This is a study of a nanobody and the protein it is modelled against, a Lon proteolytic domain-containing protein from Chlorellaceae. Residues are numbered sequentially along each chain as shown, not by an antibody scheme.

Target, Lon proteolytic domain-containing protein: MPAGGVPKDGPSAGVTLAVALVSLFTGRCVRADTALTGELTLRGLVLPVGGVKEKVLAAKAAGMRQVILPSRNLKDVEMELTEEEKMGIILTPAERLDQVLRAAFDPPIGLIPAEVGYPVARL
Starting nanobody: QVQLQESGGGLVQAGGSLRLSCAASGRTFSNYSMGWFRQAPGKEREFVAAISWSGGYTYDADSVKGRFAISRDNAKNTVYLQMNSLKPEDTAVYYCAAARWNILGLNESFYKYWGQGTQVTVSS

Folding the sequences together gives this model.
Amino acid sequence: MPAGGVPKDGPSAGVTLAVALVSLFTGRCVRADTALTGELTLRGLVLPVGGVKEKVLAAKAAGMRQVILPSRNLKDVEMELTEEEKMGIILTPAERLDQVLRAAFDPPIGLIPAEVGYPVARL
Amino acid sequence: QVQLQESGGGLVQAGGSLRLSCAASGRTFSNYSMGWFRQAPGKEREFVAAISWSGGYTYDADSVKGRFAISRDNAKNTVYLQMNSLKPEDTAVYYCAAARWNILGLNESFYKYWGQGTQVTVSS
Repeated sequence: MPAGGVPKDGPSAGVTLAVALVSLFTGRCVRADTALTGELTLRGLVLPVGGVKEKVLAAKAAGMRQVILPSRNLKDVEMELTEEEKMGIILTPAERLDQVLRAAFDPPIGLIPAEVGYPVARL
Repeated sequence: QVQLQESGGGLVQAGGSLRLSCAASGRTFSNYSMGWFRQAPGKEREFVAAISWSGGYTYDADSVKGRFAISRDNAKNTVYLQMNSLKPEDTAVYYCAAARWNILGLNESFYKYWGQGTQVTVSS
């Protein structure tokens, strides 16, 4: 699995773990400049998480160029960060796992819906 | 503030190609992520493609993947949508949109500024 792991106090293991499994099974690396956060439902929907300001600022400090985050967390970013704090990072909102995968890999990885099963963490 | 003007729409035969342009006026064009949306008669407006402020990240809707390509030229304040292998189902009014600061989103609610639209008609 890629280094950088799940945050100590974060619930974001769902998205990060799902992406790590796809990376393992495809043999492709996640974009090195991309941080991820979010939880997943069994249907592959991306749920909001707490601490999104802290996660965005940490990604910027680590030199990341993109953060993939739950769409429902964008309100928190708009409310909690200044314009200067938002500059220099791409915020990529996602509602579904396939959108996360499209953003996390270059070239993008697409999933075939439903008929290949759900991309859930089963470990 | 940014003002957007689409151009390049028209009538084209199925299988053909068309290039849409979106000219932006404003001092801060390079600070906007840009998107293309389309609306066919009787349907809701749908996402087509998006591009980050630097051009380094793009998304395409599954319905146009491999056929359409979004690009931008920040020196000319212009965003493009290259449309290849056009199908009658691509017939719609195409809108250019800009997000405030660098949100690269697939939902129209993330886009604050919108153009007037340009009609694309693909004949069978």

The target's site combines three kinds of surface. An edge of strand, I90 to P93, offers backbone groups and nonpolar side chains. A neighbouring helix carries S71, L74, E78, E83 and K86, and so mixes greasy and charged positions. Around these lie R31, D33, R65, Q66 and E95, with Q99, R102 and A103 on a further helix. The nanobody faces the site mainly with its second and third binding loops, CDR2 and CDR3. The structures are models, and whether a replacement helps, harms or leaves binding unchanged is likewise computed, not measured. Each step alters the reference, the best design so far, and a variant becomes the new reference only if it is predicted to bind better.

The first step is S109R, in CDR3. Serine is small and uncharged, and the starting complex has no dependable modelled pose, so its contacts cannot be read. The replacement is predicted to strengthen binding, and R109 is carried forward. In the new model, R109 forms a salt bridge with the target's E95. A likely reason is charge: arginine can pair with an acidic residue in a way serine cannot.

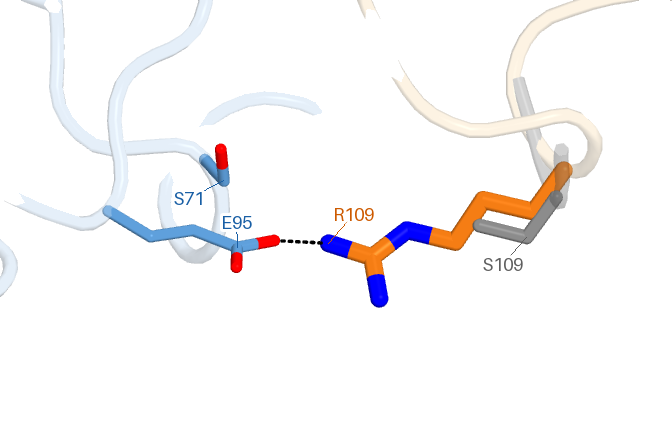
S109R in close-up, with the old side chain gray, the new one orange and the target's S71 and E95 blue. In every panel, a dashed line is a polar contact in that particular model; the description keeps to bonds found in a majority of the models.

The next step is N107E, also in CDR3. In the reference, N107 has no lasting contact with the target. The replacement is predicted to be tolerated, with affinity about the same, and the reference stays as it is. E107 sits near the target's E95, which is also negative. Probably the new charge brings little here because it finds no partner of opposite sign.

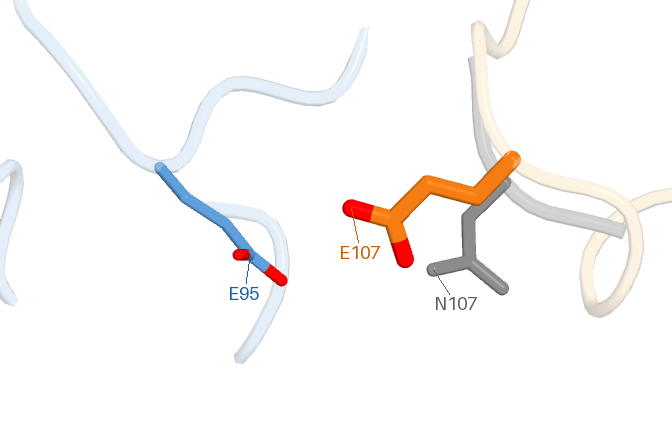
N107E in close-up, with the target's E95.

Then come G56P + R109Y, one in CDR2 and one in CDR3. G56 makes only slight contact with the target's R31, while R109 holds the salt bridge with E95. Together the replacements are expected to leave affinity about where it was, and the reference is kept. P56 touches R31 as lightly as glycine did, and Y109 has no lasting contact. The salt bridge is lost without a clear predicted cost, which suggests it is helpful but not indispensable, although an offsetting effect of P56 cannot be excluded.

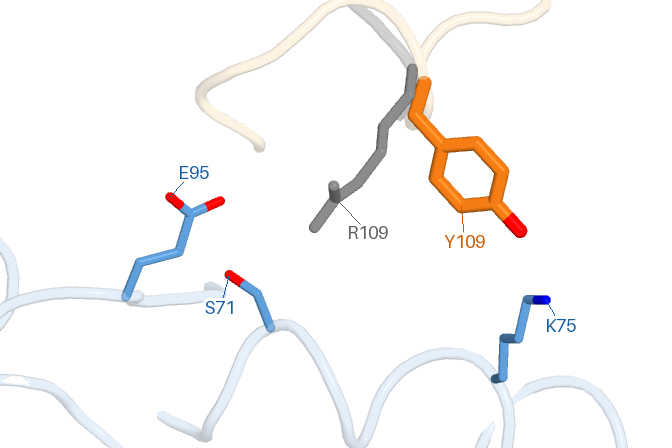
R109Y in close-up, with the target's S71, K75 and E95.

The following step, N31I + Y59L + L104E, touches all three binding loops. N31, in CDR1, lies against the target's M87. Y59, in CDR2, hydrogen-bonds to Q66 and rests against T92, R102 and A103. L104, in CDR3, sits against I90 and shares a backbone-to-backbone hydrogen bond with L91. The combination is predicted to weaken binding severely and is not kept. The variant has no dependable pose, so its new contacts are unknown. One plausible contributor is the negative charge of E104 in place of a nonpolar side chain beside I90, but the three effects are not separated.

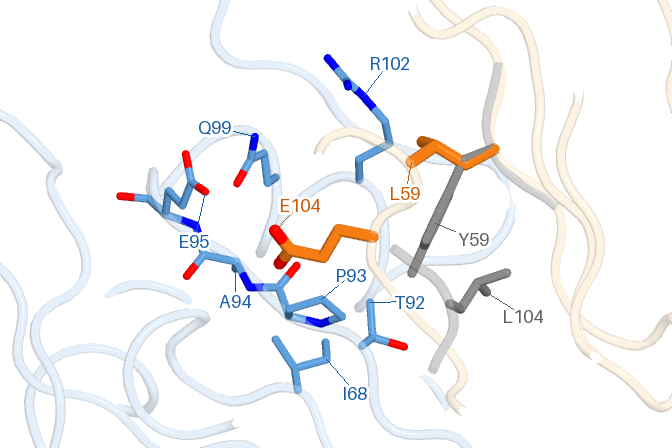
L104E and Y59L in close-up, laid onto the earlier design's pose, with the target's I68, T92, P93, A94, E95, Q99 and R102.

Next is Y57F + R100Y + G105E. In the reference, Y57 of CDR2 lies against the target's R31, Q66 and I90 and hydrogen-bonds to D33. In CDR3, R100 forms a salt bridge with E78, and G105 just reaches P93. The three together are predicted to destabilize the complex by a large margin, and the reference stands. Again no reliable pose remains to show what the new side chains do. Tyrosine at 100 cannot replace arginine's positive charge opposite E78, which may be part of the cause, though no single replacement can be blamed.

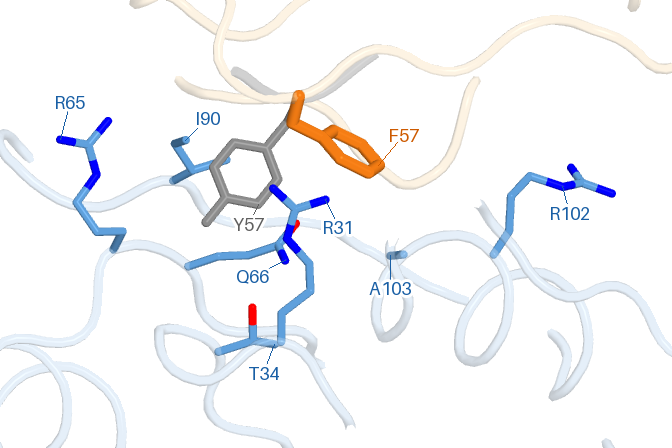
Y57F in close-up, laid onto the earlier design's pose, with the target's R31, T34, R65, Q66, I90, R102 and A103.

N102M + L104F changes two neighbours in CDR3 that both face the strand. The side chain of N102 hydrogen-bonds to the backbone of the target's I89; the residue also lies against I90 and pairs backbone to backbone with L91. L104 sits against I90 and has its own backbone pairing with L91. The pair is predicted to be strongly damaging and is dropped. The pose is no longer dependable. Methionine lacks the polar group that asparagine offers the strand, a likely part of the loss, but the share due to F104 is unknown.

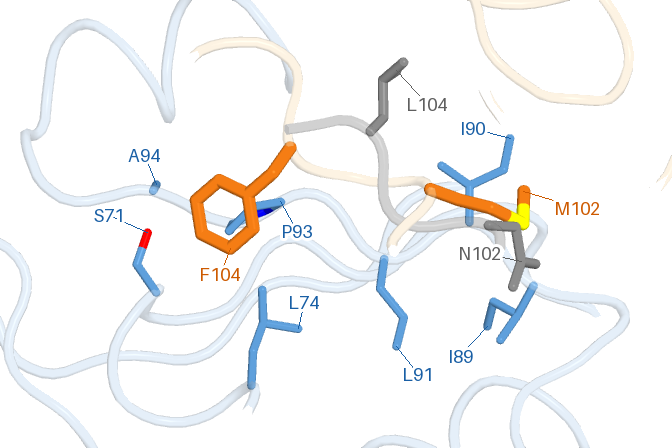
N102M and L104F in close-up, laid onto the earlier design's pose, with the target's S71, L74, I89, I90, L91, P93 and A94.

W101Q replaces a large aromatic side chain in CDR3. W101 spreads over the target's V77, E78, K86, M87 and L91, one of the broadest contacts in the reference. Affinity is predicted to stay about the same, so the reference is unchanged. Q101 keeps only a light touch on I90. The broad contact of the tryptophan therefore seems to be worth little in this model, perhaps because much of it lies against charged side chains.

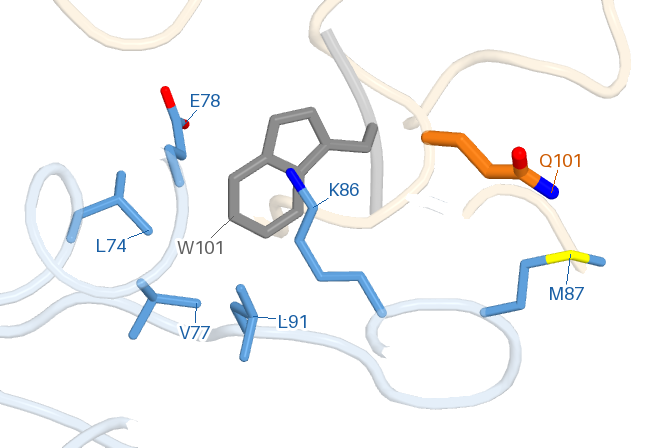
W101Q in close-up, with the target's L74, V77, E78, K86, M87 and L91.

Y57I returns to CDR2, this time alone. Y57 lies against the target's R31, Q66 and I90, and hydrogen-bonds to D33. The replacement is predicted to be tolerated, neither better nor worse to any clear degree, and is not carried forward. I57 keeps the contacts with R31, Q66 and I90 but has no polar group for D33. The likely reading is that the nonpolar contact matters at least as much as that one hydrogen bond.

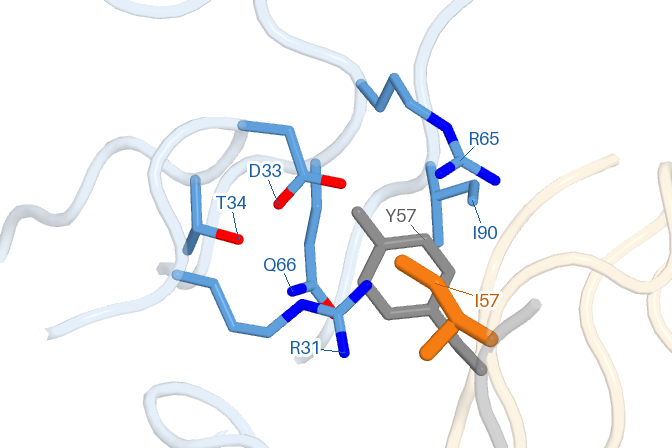
Y57I in close-up, with the target's R31, D33, T34, R65, Q66 and I90.

S52L + L106I + F110L changes one residue of CDR2 and two of CDR3. S52 lies against the target's I90, L106 against Q99, and F110 against L74 and P93. The set is expected to reduce affinity greatly, and the reference remains. The new contacts cannot be trusted, as the pose is uncertain. Leucine at 110 is smaller than phenylalanine and lacks its ring, so it may fill the space near L74 and P93 less well; the other two changes could matter as much.

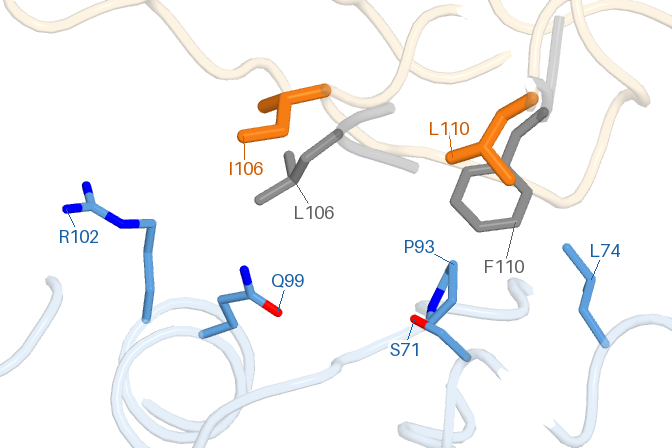
F110L and L106I in close-up, with the target's S71, L74, P93, Q99 and R102.

S52I + N102W again pairs CDR2 with CDR3. S52 rests against the target's I90, and N102 holds its hydrogen bond to the backbone of I89, its contact with I90 and its backbone pairing with L91. The two together are predicted to bind worse, and they are set aside. No dependable pose shows where I52 and W102 settle. Tryptophan is much bulkier than asparagine and may not fit so close to the strand, but I52 could share the blame.

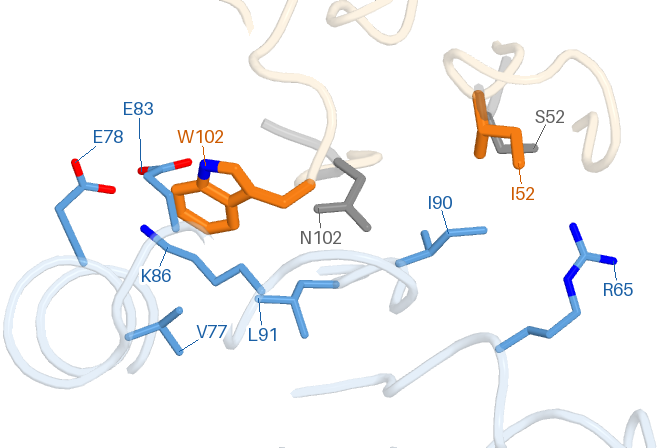
N102W and S52I in close-up, with the target's R65, V77, E78, E83, K86, I90 and L91.

G56D + I103S + L104E follows. G56 has its slight contact with the target's R31, I103 lies against L74 and P93, and L104 sits against I90 with its backbone paired to L91. The trio is predicted to weaken binding by a wide margin, and the reference holds. The modelled pose is again unreliable. Serine and glutamate are both polar where the reference has nonpolar side chains, a probable source of the loss, though the contribution of each replacement is not known.

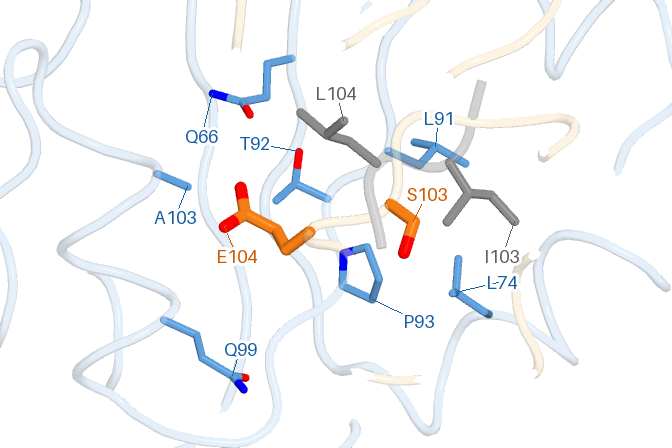
L104E and I103S in close-up, laid onto the earlier design's pose, with the target's Q66, L74, L91, T92, P93, Q99 and A103.

W101R + L106M + N107E changes three positions in CDR3. W101 covers the target's V77, E78, K86, M87 and L91; L106 lies against Q99; N107 has no lasting contact. The combination is predicted to enhance affinity by a large margin and becomes the new reference. R101 only brushes I90. M106 reaches R102 as well as Q99. E107 still lies close to E95, but now also forms a salt bridge with R96 and a hydrogen bond to Q99. These new polar partners may explain part of the gain, since glutamate at 107 had none when tried alone, but the three replacements are not isolated from one another.

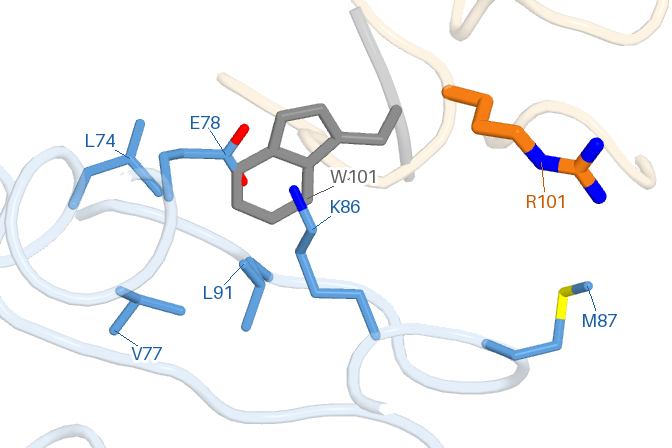
W101R in close-up, with the target's L74, V77, E78, K86, M87 and L91.

Y57K is made on this new reference, where Y57 lies against the target's R31, D33, Q66 and I90 and hydrogen-bonds to D33. The lysine is predicted to bind worse, so tyrosine stays. K57 gains a salt bridge with D33 and keeps contact with Q66 and I90, but its positive charge also lies close to that of R31. Attraction and repulsion are both present, and the contacts alone do not settle why the balance is unfavourable.

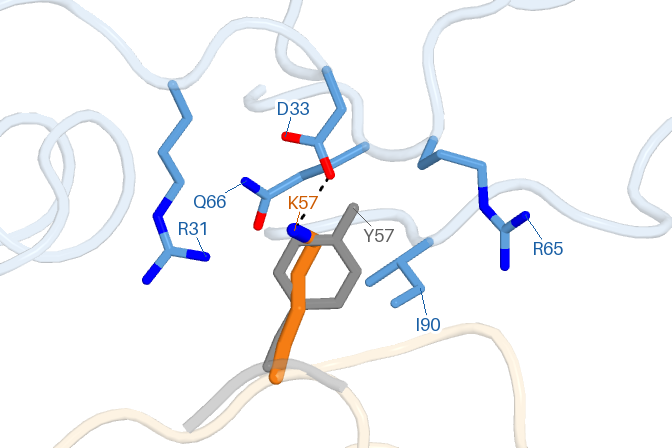
Y57K in close-up, with the target's R31, D33, R65, Q66 and I90.

Y57R + G105P links CDR2 and CDR3. Y57 has the contacts just described, and G105 reaches P93 only slightly. Together they are predicted to stabilize the complex further, and both are carried forward. R57 forms a salt bridge with D33, sits near R31 and lies against Q66. P105 rests more firmly against P93, Y59 lies against T92, and E107 exchanges its hydrogen bond to Q99 for one to S71. Arginine's charge contacts resemble lysine's, so they do not by themselves explain the gain; the added nonpolar contact of P105 may contribute.

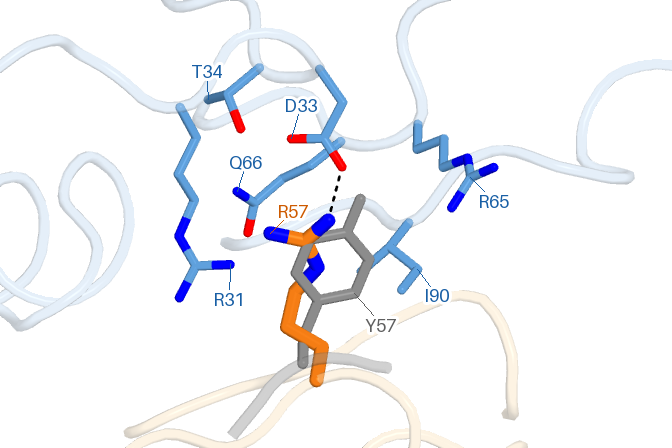
Y57R in close-up, with the target's R31, D33, T34, R65, Q66 and I90.

S54N + I103V is made on that reference. S54, in CDR2, has no lasting contact, while I103 lies against the target's L74, E78 and P93. Binding is predicted to be about as strong as before, so the reference is retained. N54 brushes R65, and V103 keeps L74 and P93 but loses E78. Elsewhere R57 exchanges Q66 for I90, N102 gains a hydrogen bond to the backbone of I89, and R100 loses a salt bridge with E83. Valine is only slightly smaller than isoleucine and equally nonpolar, which probably explains the tolerance.

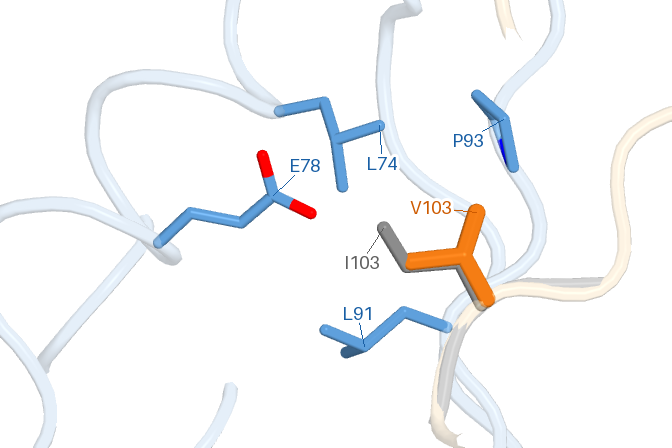
I103V in close-up, with the target's L74, E78, L91 and P93.

The best design overall is therefore the reference that enters this last step. It differs from the start by Y57R, W101R, G105P, L106M, N107E and S109R, and is predicted to bind far better.

Final nanobody: QVQLQESGGGLVQAGGSLRLSCAASGRTFSNYSMGWFRQAPGKEREFVAAISWSGGRTYDADSVKGRFAISRDNAKNTVYLQMNSLKPEDTAVYYCAAARRNILPMEERFYKYWGQGTQVTVSS

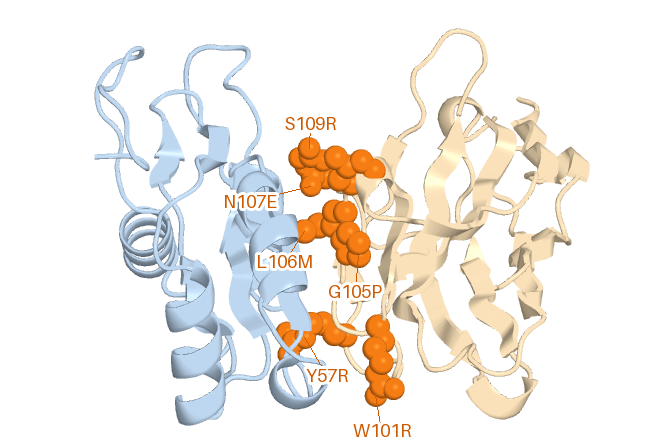
The whole final complex, with the target pale blue, the binder pale orange, and the side chains that differ from the start as orange spheres.

What this target appears to want is a CDR3 that lies along its strand and a CDR2 that supports it. The predictions favor asparagine at 102 and leucine at 104, whose backbones both pair with L91; every variant at either position does worse, though always in company. Position 103 favors a nonpolar side chain against L74 and P93, with valine as good as isoleucine. F110 is best kept beside S71, L74 and P93, and Y59 beside Q66, T92, R102 and A103, though each was changed only within a group.

Charge should be matched to its neighbours. Arginine at 100 faces E78 and E83, and arginine at 109 faces E95, a helpful but apparently replaceable pairing. At 107, glutamate is favored only in company, where it finds polar partners. At 57, arginine with P105 does best, isoleucine is tolerated, and lysine alone does worse, so a positive charge there is no guarantee. Position 101 does not need its tryptophan. Outside the loops, D62 pairs with R102, the backbone of D60 hydrogen-bonds to R102, and K65 hydrogen-bonds to the backbone of P108.

The predictions advise against acidic side chains at 104 and against large nonpolar ones at 52 or 102, with the caution that these were never tested alone.